The binder covers a patch of ribose-5-phosphate isomerase from the Patescibacteria group that is formed mainly by two helices and the loops just after them. On this surface, leucine, isoleucine and aromatic side chains lie among glutamates and lysines.

Target sequence: MTIHIGADHAGYEMKEFLKKELEILDYEVIDYGAKELNTDDDYPDFVIPCVRAIAEDLEQNEGQEVSKNLGIIIGASGQAESMCANKIKGIRAGVYYGGENTQTDIKGNNLDMVSSLRKHNNANILSLGARFMTNEQAIEAVKIFIETEFSGDERHIRRINKLESES

Starting design, a 76-residue minibinder: MLLGDYTIPELEARLDYLARKRGADVAAGGGDAEAALYADDEDGPSEVDIQYADDEHIAVVRREMRAVRRLLRRKQ

Folding the sequences together gives this model.
């Protein structure tokens, strides 16, 4: 499994933190930038290469049991980055904020929203909002996202296939 | 603070915390928390890790425990 990561200036420091933590945890990480803090940069320059690498891997492995290559993109709120990622065919990005404004689930655990992206929606990109969470919250969400598997439930497969057939 | 910057006492305390967290997560799933607390995973996944392989919270704990043990071996 390879983790693809990208961020503009708003997510730069969180990206660097996550990359180091993931490497300590023995994940292979590919960094699509930003490679330096540049307040004039534009998020598509990092998000698009990051998510295209995952989309191309999905196309090459279609019809096989596939190793899961996942992506982490980071911005101020993560909203624009998620919208950008979701324009790429085969990409399913979800946004996670953390913090007080998320509703608790039935279990009172905000991380269930992250695991649901994987379990139910087979999301392959997690978009983080660095303005709304700490680095510690970010690494906890990323660990759950990476370690959660898609359920393989036929209802979810059917719904995802309908989504992916839209052109 | 990055996990790699932890001192030996901090890593030992972290390992104890993670073992307790694994026990609590197993108990939340209806399992035997005491057996999970003392499960040995030095030579590969423990019986607890295999039994709860589909539990993402236990998978996260397992990976971090292995990383902490590796850091302890390097610092000792």
């Amino acid at each position: 499994m390879t983790i693809h990561i990208g961020a503009d200036h708003a997510g730069y420091e969180m990206k660097e933190f996550l990359k180091k933590e993931l490497e300590i945890l023995d994940y292979e990480v590919i960094d699509y930038g930003a490679k330096e803090l540049n307040t004039d940069d534009d998020y598509p320059d990092f998000v698009i290469p990051c998510v295209r690498a995952i989309a191309e891997d999905l196309e090459q492995n279609e019809g096989q049991e596939v190793s899961k290559n996942l992506g982490i993109i980071i911005g101020a709120s993560g909203q624009a980055e998620s919208m950008c990622a979701n324009k790429i065919k085969g990409i399913r990005a979800g946004v996670y904020y953390g913090g007080e404004n998320t509703q608790t689930d039935i279990k009172g655990n905000n991380l269930d929203m992250v695991s649901s992206l994987r379990k139910h929606n087979n999301a392959n990109i997690l978009s983080l909002g660095a303005r709304f969470m700490t680095n510690e919250q970010a690494i906890e969400a990323v660990k759950i996202f990476i370690e959660t598997e898609f359920s393989g439930d036929e209802r979810h497969i059917r719904r995802i296939n309908k989504l992916e057939s839209e052109s | 603070m990055l996990l790699g910057d932890y001192t030996i006492p901090e890593l030992e305390a972290r390992l104890d915390y993670l073992a307790r967290k694994r026990g609590a997560d197993v108990a939340a799933g209806g399992g035997d928390a005491e057996a999970a607390l003392y499960a040995d995973d030095e030579d590969g996944p423990s019986e607890v890790d295999i039994q709860y392989a589909d539990d993402e919270h236990i998978a996260v704990v397992r990976r971090e425990m292995r990383a902490v043990r590796r850091l302890l071996r390097r610092k000792q």

All structures and outcomes here are computed rather than measured, with each change judged by its predicted interface. Each step changes one binder residue and is compared with the baseline, the best design so far.

## Step 1

What does R63I, in binder helix 4, do to the starting design?

Result: It ranks worse. Isoleucine replaces a long, positive side chain with a shorter, nonpolar one. Neither design is placed reliably on the target, so contacts cannot explain the drop.

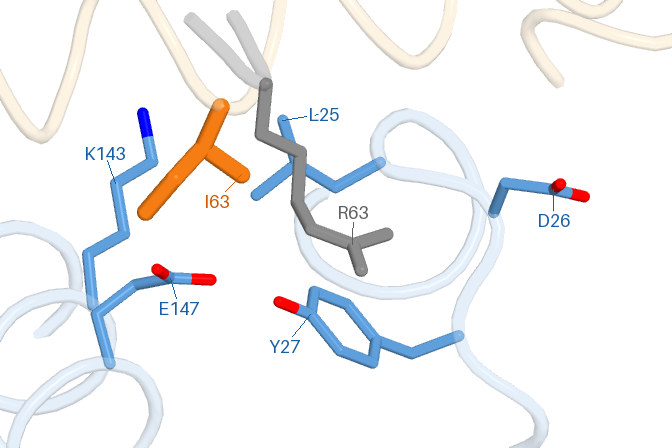
R63I, with the old side chain in gray, the new one in orange, and target residues including L25, Y27 and E147 in blue. The close-ups each come from a single predicted structure, whose polar contacts are dashed; only those that persist from model to model count as bonds in the text.

## Step 2

How does V60S, in the same helix, fare?

Result: Predicted affinity is lower. Serine offers less nonpolar surface than valine, but without a dependable pose for either design, that explanation is only a guess.

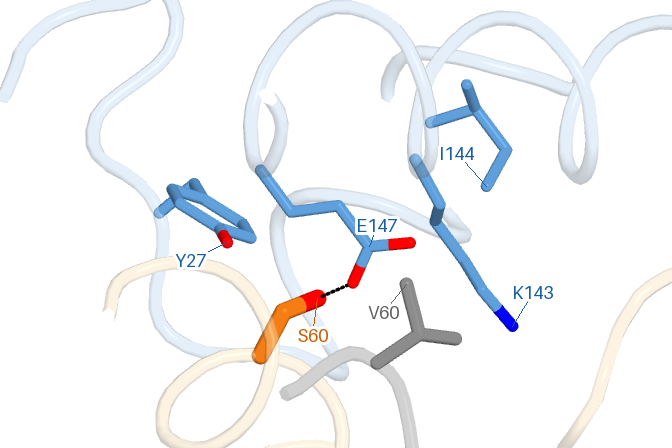
V60S with target Y27, K143, I144 and E147.

## Step 3

What happens with R70K, farther along helix 4?

Result: Computed binding goes down. Lysine keeps the charge but has a different shape and fewer hydrogen-bond donors. Both poses are too uncertain to show whether that matters.

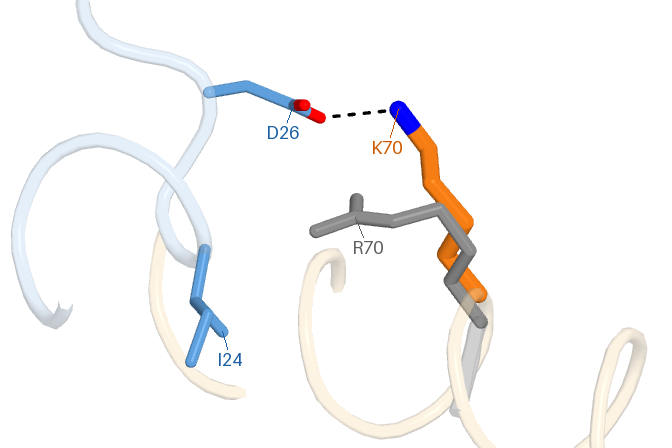
R70K beside target I24 and D26.

## Step 4

Where does R63Q rank?

Result: It ranks worse, again with no reliable pose. Polar glutamine and nonpolar isoleucine both fall short, hinting that arginine's charge or reach is useful here.

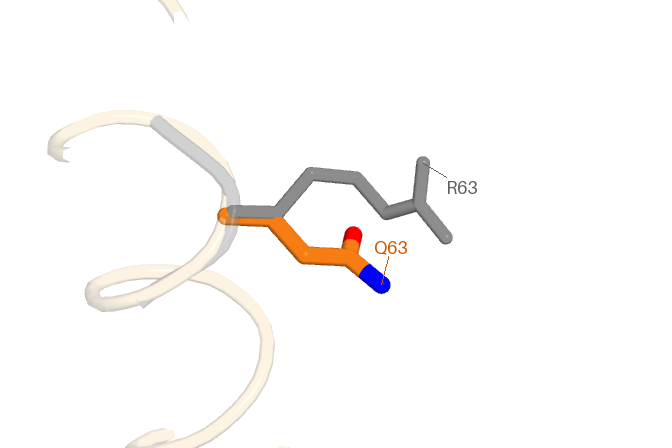
R63Q, with the old binder overlaid on the new pose and no target residue close enough to draw.

## Step 5

What follows from E56L, near the start of helix 4?

Result: Predicted affinity is lower. An acidic side chain becomes hydrophobic, but the binder's placement stays unresolved, and so does the cause.

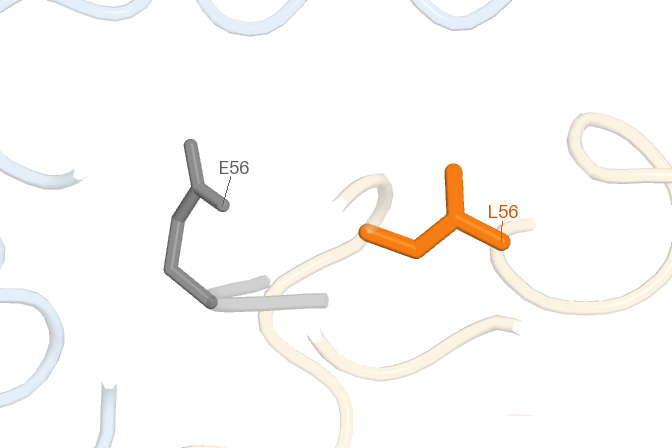
E56L, with the old binder superimposed on the new pose and no target residue in range.

## Step 6

How does E64Y, in the middle of helix 4, compare?

Result: The variant ranks worse. A bulky aromatic ring replaces a negative charge, with no trustworthy contacts to compare before and after.

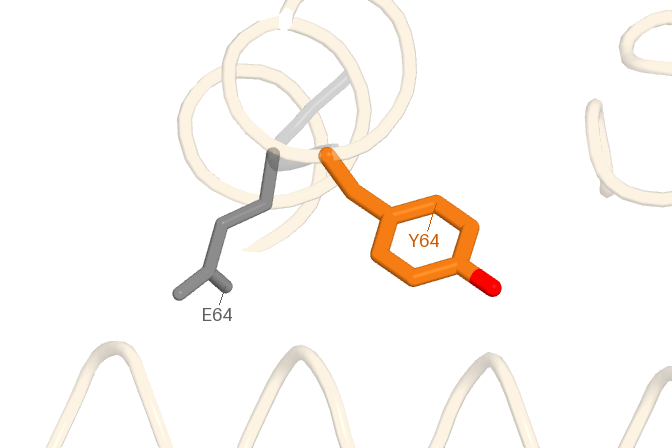
E64Y, with the old binder aligned to the new pose and no target residue near enough to show.

## Step 7

What is the effect of R70S?

Result: Computed binding goes down, and the starting design remains the baseline. Serine gives up both length and charge, though the uncertain poses cannot tie either to the outcome.

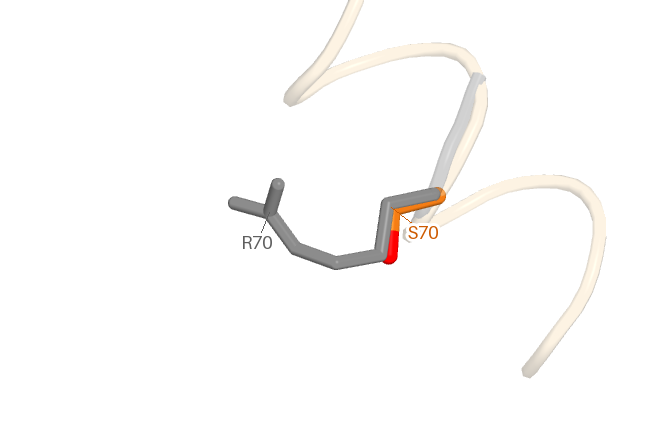
R70S, with the old binder laid over the new pose and no target residue within drawing distance.

## Step 8

What does A59R, also in helix 4, do?

Result: Predicted affinity is higher, and A59R joins the baseline. The previously uncertain binder now has a defined pose. R59 lies against target E147, forms a salt bridge with it and hydrogen-bonds to its backbone. A long, positive side chain plausibly anchors the helix at this acidic edge as alanine cannot.

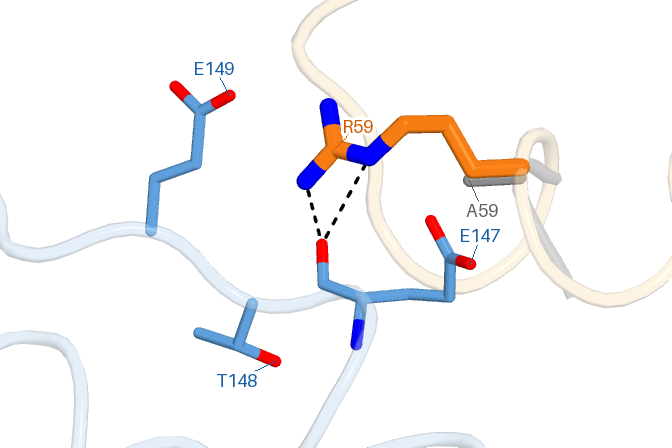
A59R with target E147, T148 and E149.

## Step 9

How does the new baseline respond to E56P?

Result: Computed binding goes up, and E56P is carried forward. Binder E56 has a salt bridge to target K119 and touches target I144, E147 and T148. Proline keeps only the E147 and T148 contacts, while binder R59 gains a salt bridge to target E149.

Removing a negative charge near these glutamates may help, but leucine also removes it and ranks worse, albeit on the earlier baseline. Proline's rigid ring, often well suited to the start of a helix, may make the difference.

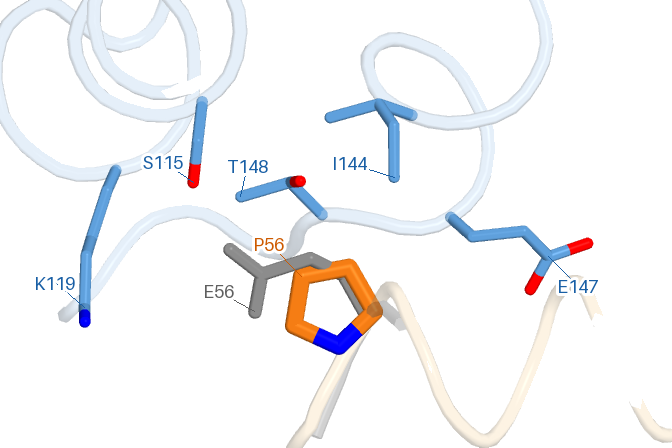
E56P with target residues including K119, I144, E147 and T148.

## Step 10

What comes of P9A, in helix 1?

Result: The ranking is about the same, and the baseline keeps proline. Neither residue makes lasting contact with the target, which fits the lack of effect.

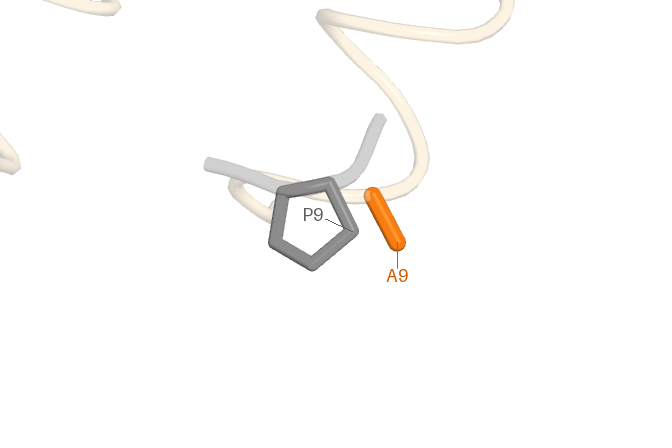
P9A, with no target residue close enough to draw.

## Step 11

How does L3P, in the binder's N-terminal loop, fare?

Result: Predicted affinity is far lower. L3 rests against target I24, and its backbone hydrogen-bonds to target E21. Proline does neither. Binder M1 also loses its backbone hydrogen bond to target E136, and binder L2 loses contact with target F17 and K20. Proline lacks an amide hydrogen and restricts the backbone, which probably dislodges the whole segment.

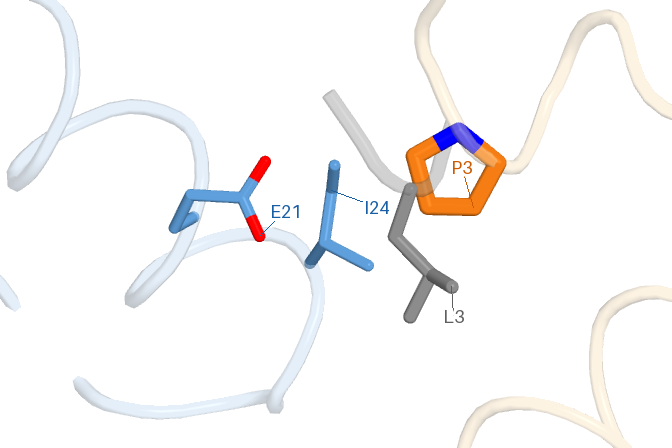
L3P beside target E21 and I24.

## Step 12

What happens with Q51K, in helix 3?

Result: Computed binding is essentially unchanged, and the change is not kept. Neither glutamine nor lysine engages the target consistently, so the added charge appears to find no partner.

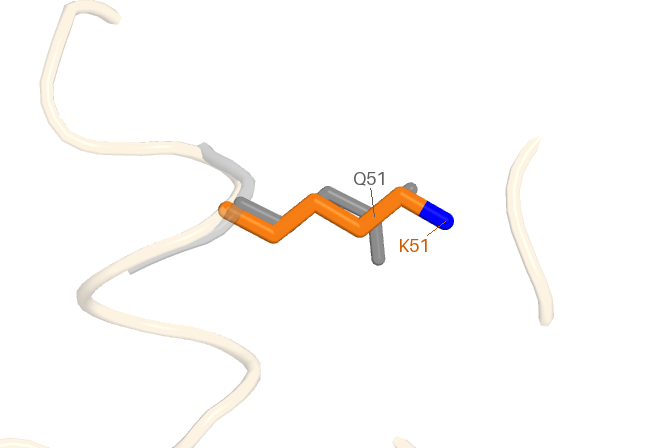
Q51K, with no target residue near enough to show.

## Step 13

Where does R70N rank?

Result: It ranks about level with the baseline, which retains R70. Arginine hydrogen-bonds to the backbone of target I24, whereas asparagine has no persistent contact. That bond seems dispensable in this baseline, although lysine and serine both rank worse in the starting design.

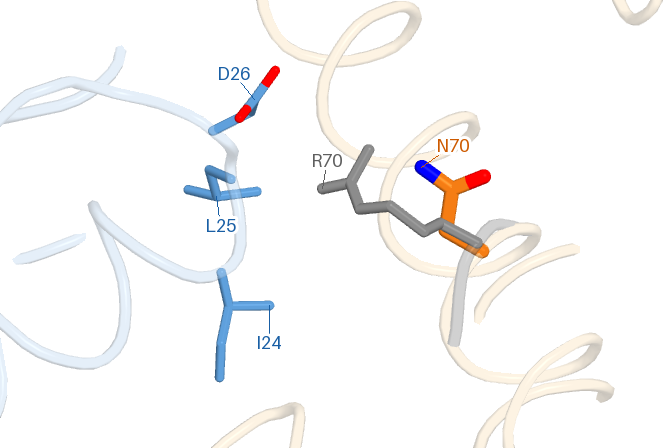
R70N with target I24, L25 and D26.

## Step 14

What is the effect of A67L, in helix 4?

Result: Computed binding goes down sharply. Alanine sits against target L25, and with leucine the binder can no longer be placed reliably. The helix probably approaches too closely here to fit the larger side chain.

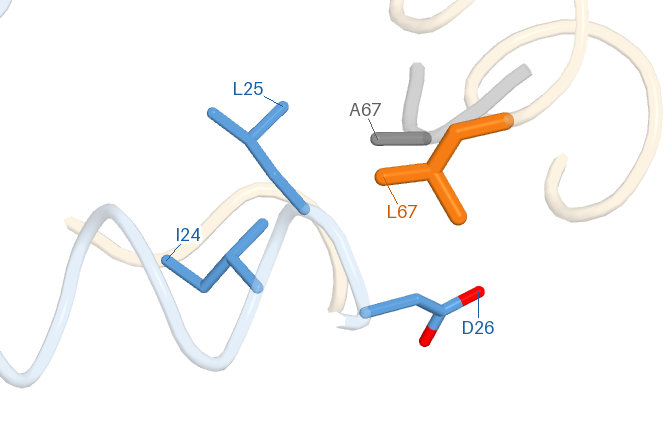
A67L beside target I24, L25 and D26.

## Step 15

How does V60W compare with the baseline?

Result: It ranks far worse. Valine nestles among target K143, I144 and E147, while the tryptophan variant has no dependable pose. Taken with the earlier serine result, this suggests a site that suits a nonpolar side chain of modest size.

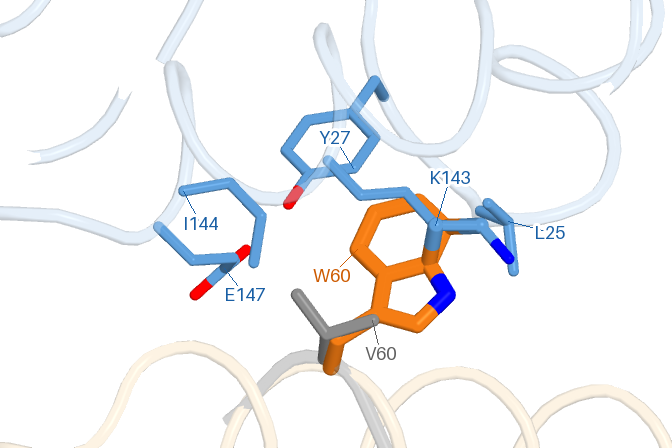
V60W with target L25, Y27, K143, I144 and E147.

## Step 16

What follows from E64I?

Result: Predicted affinity is much lower, and the pose becomes uncertain. Binder E64 touches target L25 and forms a salt bridge with target K143, despite lying near the like charge of target E140. Isoleucine and tyrosine both remove the charge and both rank worse, so the salt bridge likely outweighs the repulsion.

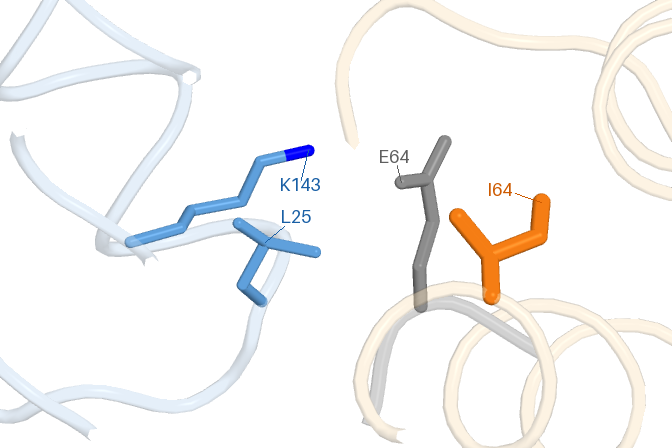
E64I, with the variant overlaid on the earlier design's pose, beside target L25 and K143.

## Step 17

What does G29L, in helix 1, do?

Result: The design ranks better and becomes the baseline. Neither residue is in sustained contact with the target, so contacts do not explain the gain. Leucine favors helices more than glycine does and may steady the binder's own fold.

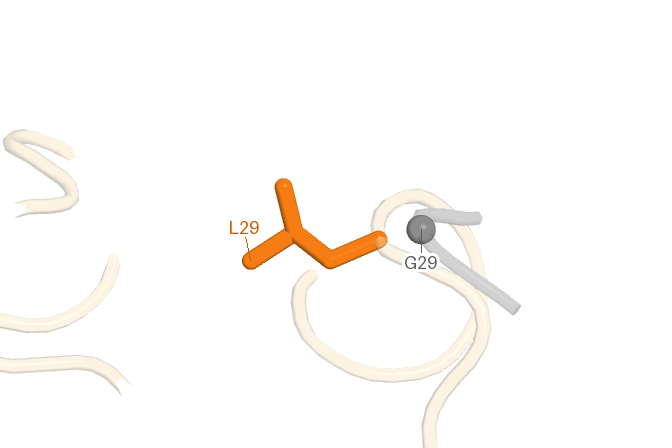
G29L, with no target residue within drawing distance.

## What this target wants

The best design overall carries G29L+E56P+A59R and ranks far better than the start.

Final sequence: MLLGDYTIPELEARLDYLARKRGADVAALGGDAEAALYADDEDGPSEVDIQYADDPHIRVVRREMRAVRRLLRRKQ

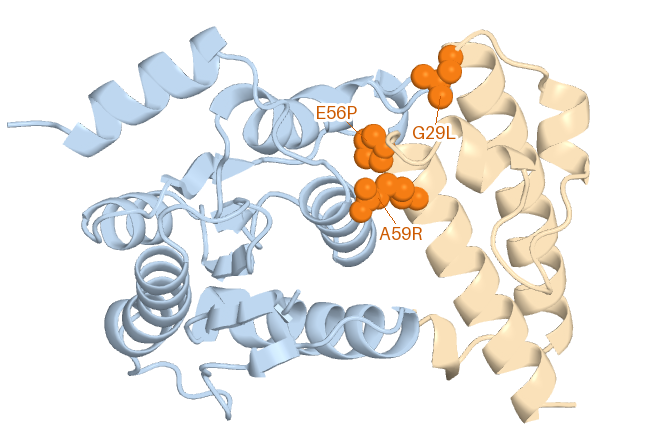
The final complex, with the target in pale blue, the binder in pale orange and the side chains that differ from the start as orange spheres.

The predictions favor an interface carried by binder helix 4, with compact nonpolar residues flanked by charged ones. V60 fits against target K143, I144 and E147, and A67 against target I24 and L25. R59 pairs with target E147 and E149, and E64 with target K143. R63 forms a salt bridge with target E147 and hydrogen-bonds to target Y27 and the backbone of target L25 and D26, which may explain why both its replacements rank worse.

The binder's N-terminal loop adds a second contact area, where L2 and L3 supply nonpolar surface and the backbones of M1 and L3 make hydrogen bonds. Proline is favored at binder position 56 and leucine, away from the interface, at 29. Positions 9 and 51 tolerate the changes tried, and 70 tolerates asparagine in the improved baseline.

The predictions argue against bulk at binder positions 60 and 67, serine at 60, loss of charge at 63 or 64, and proline at 3.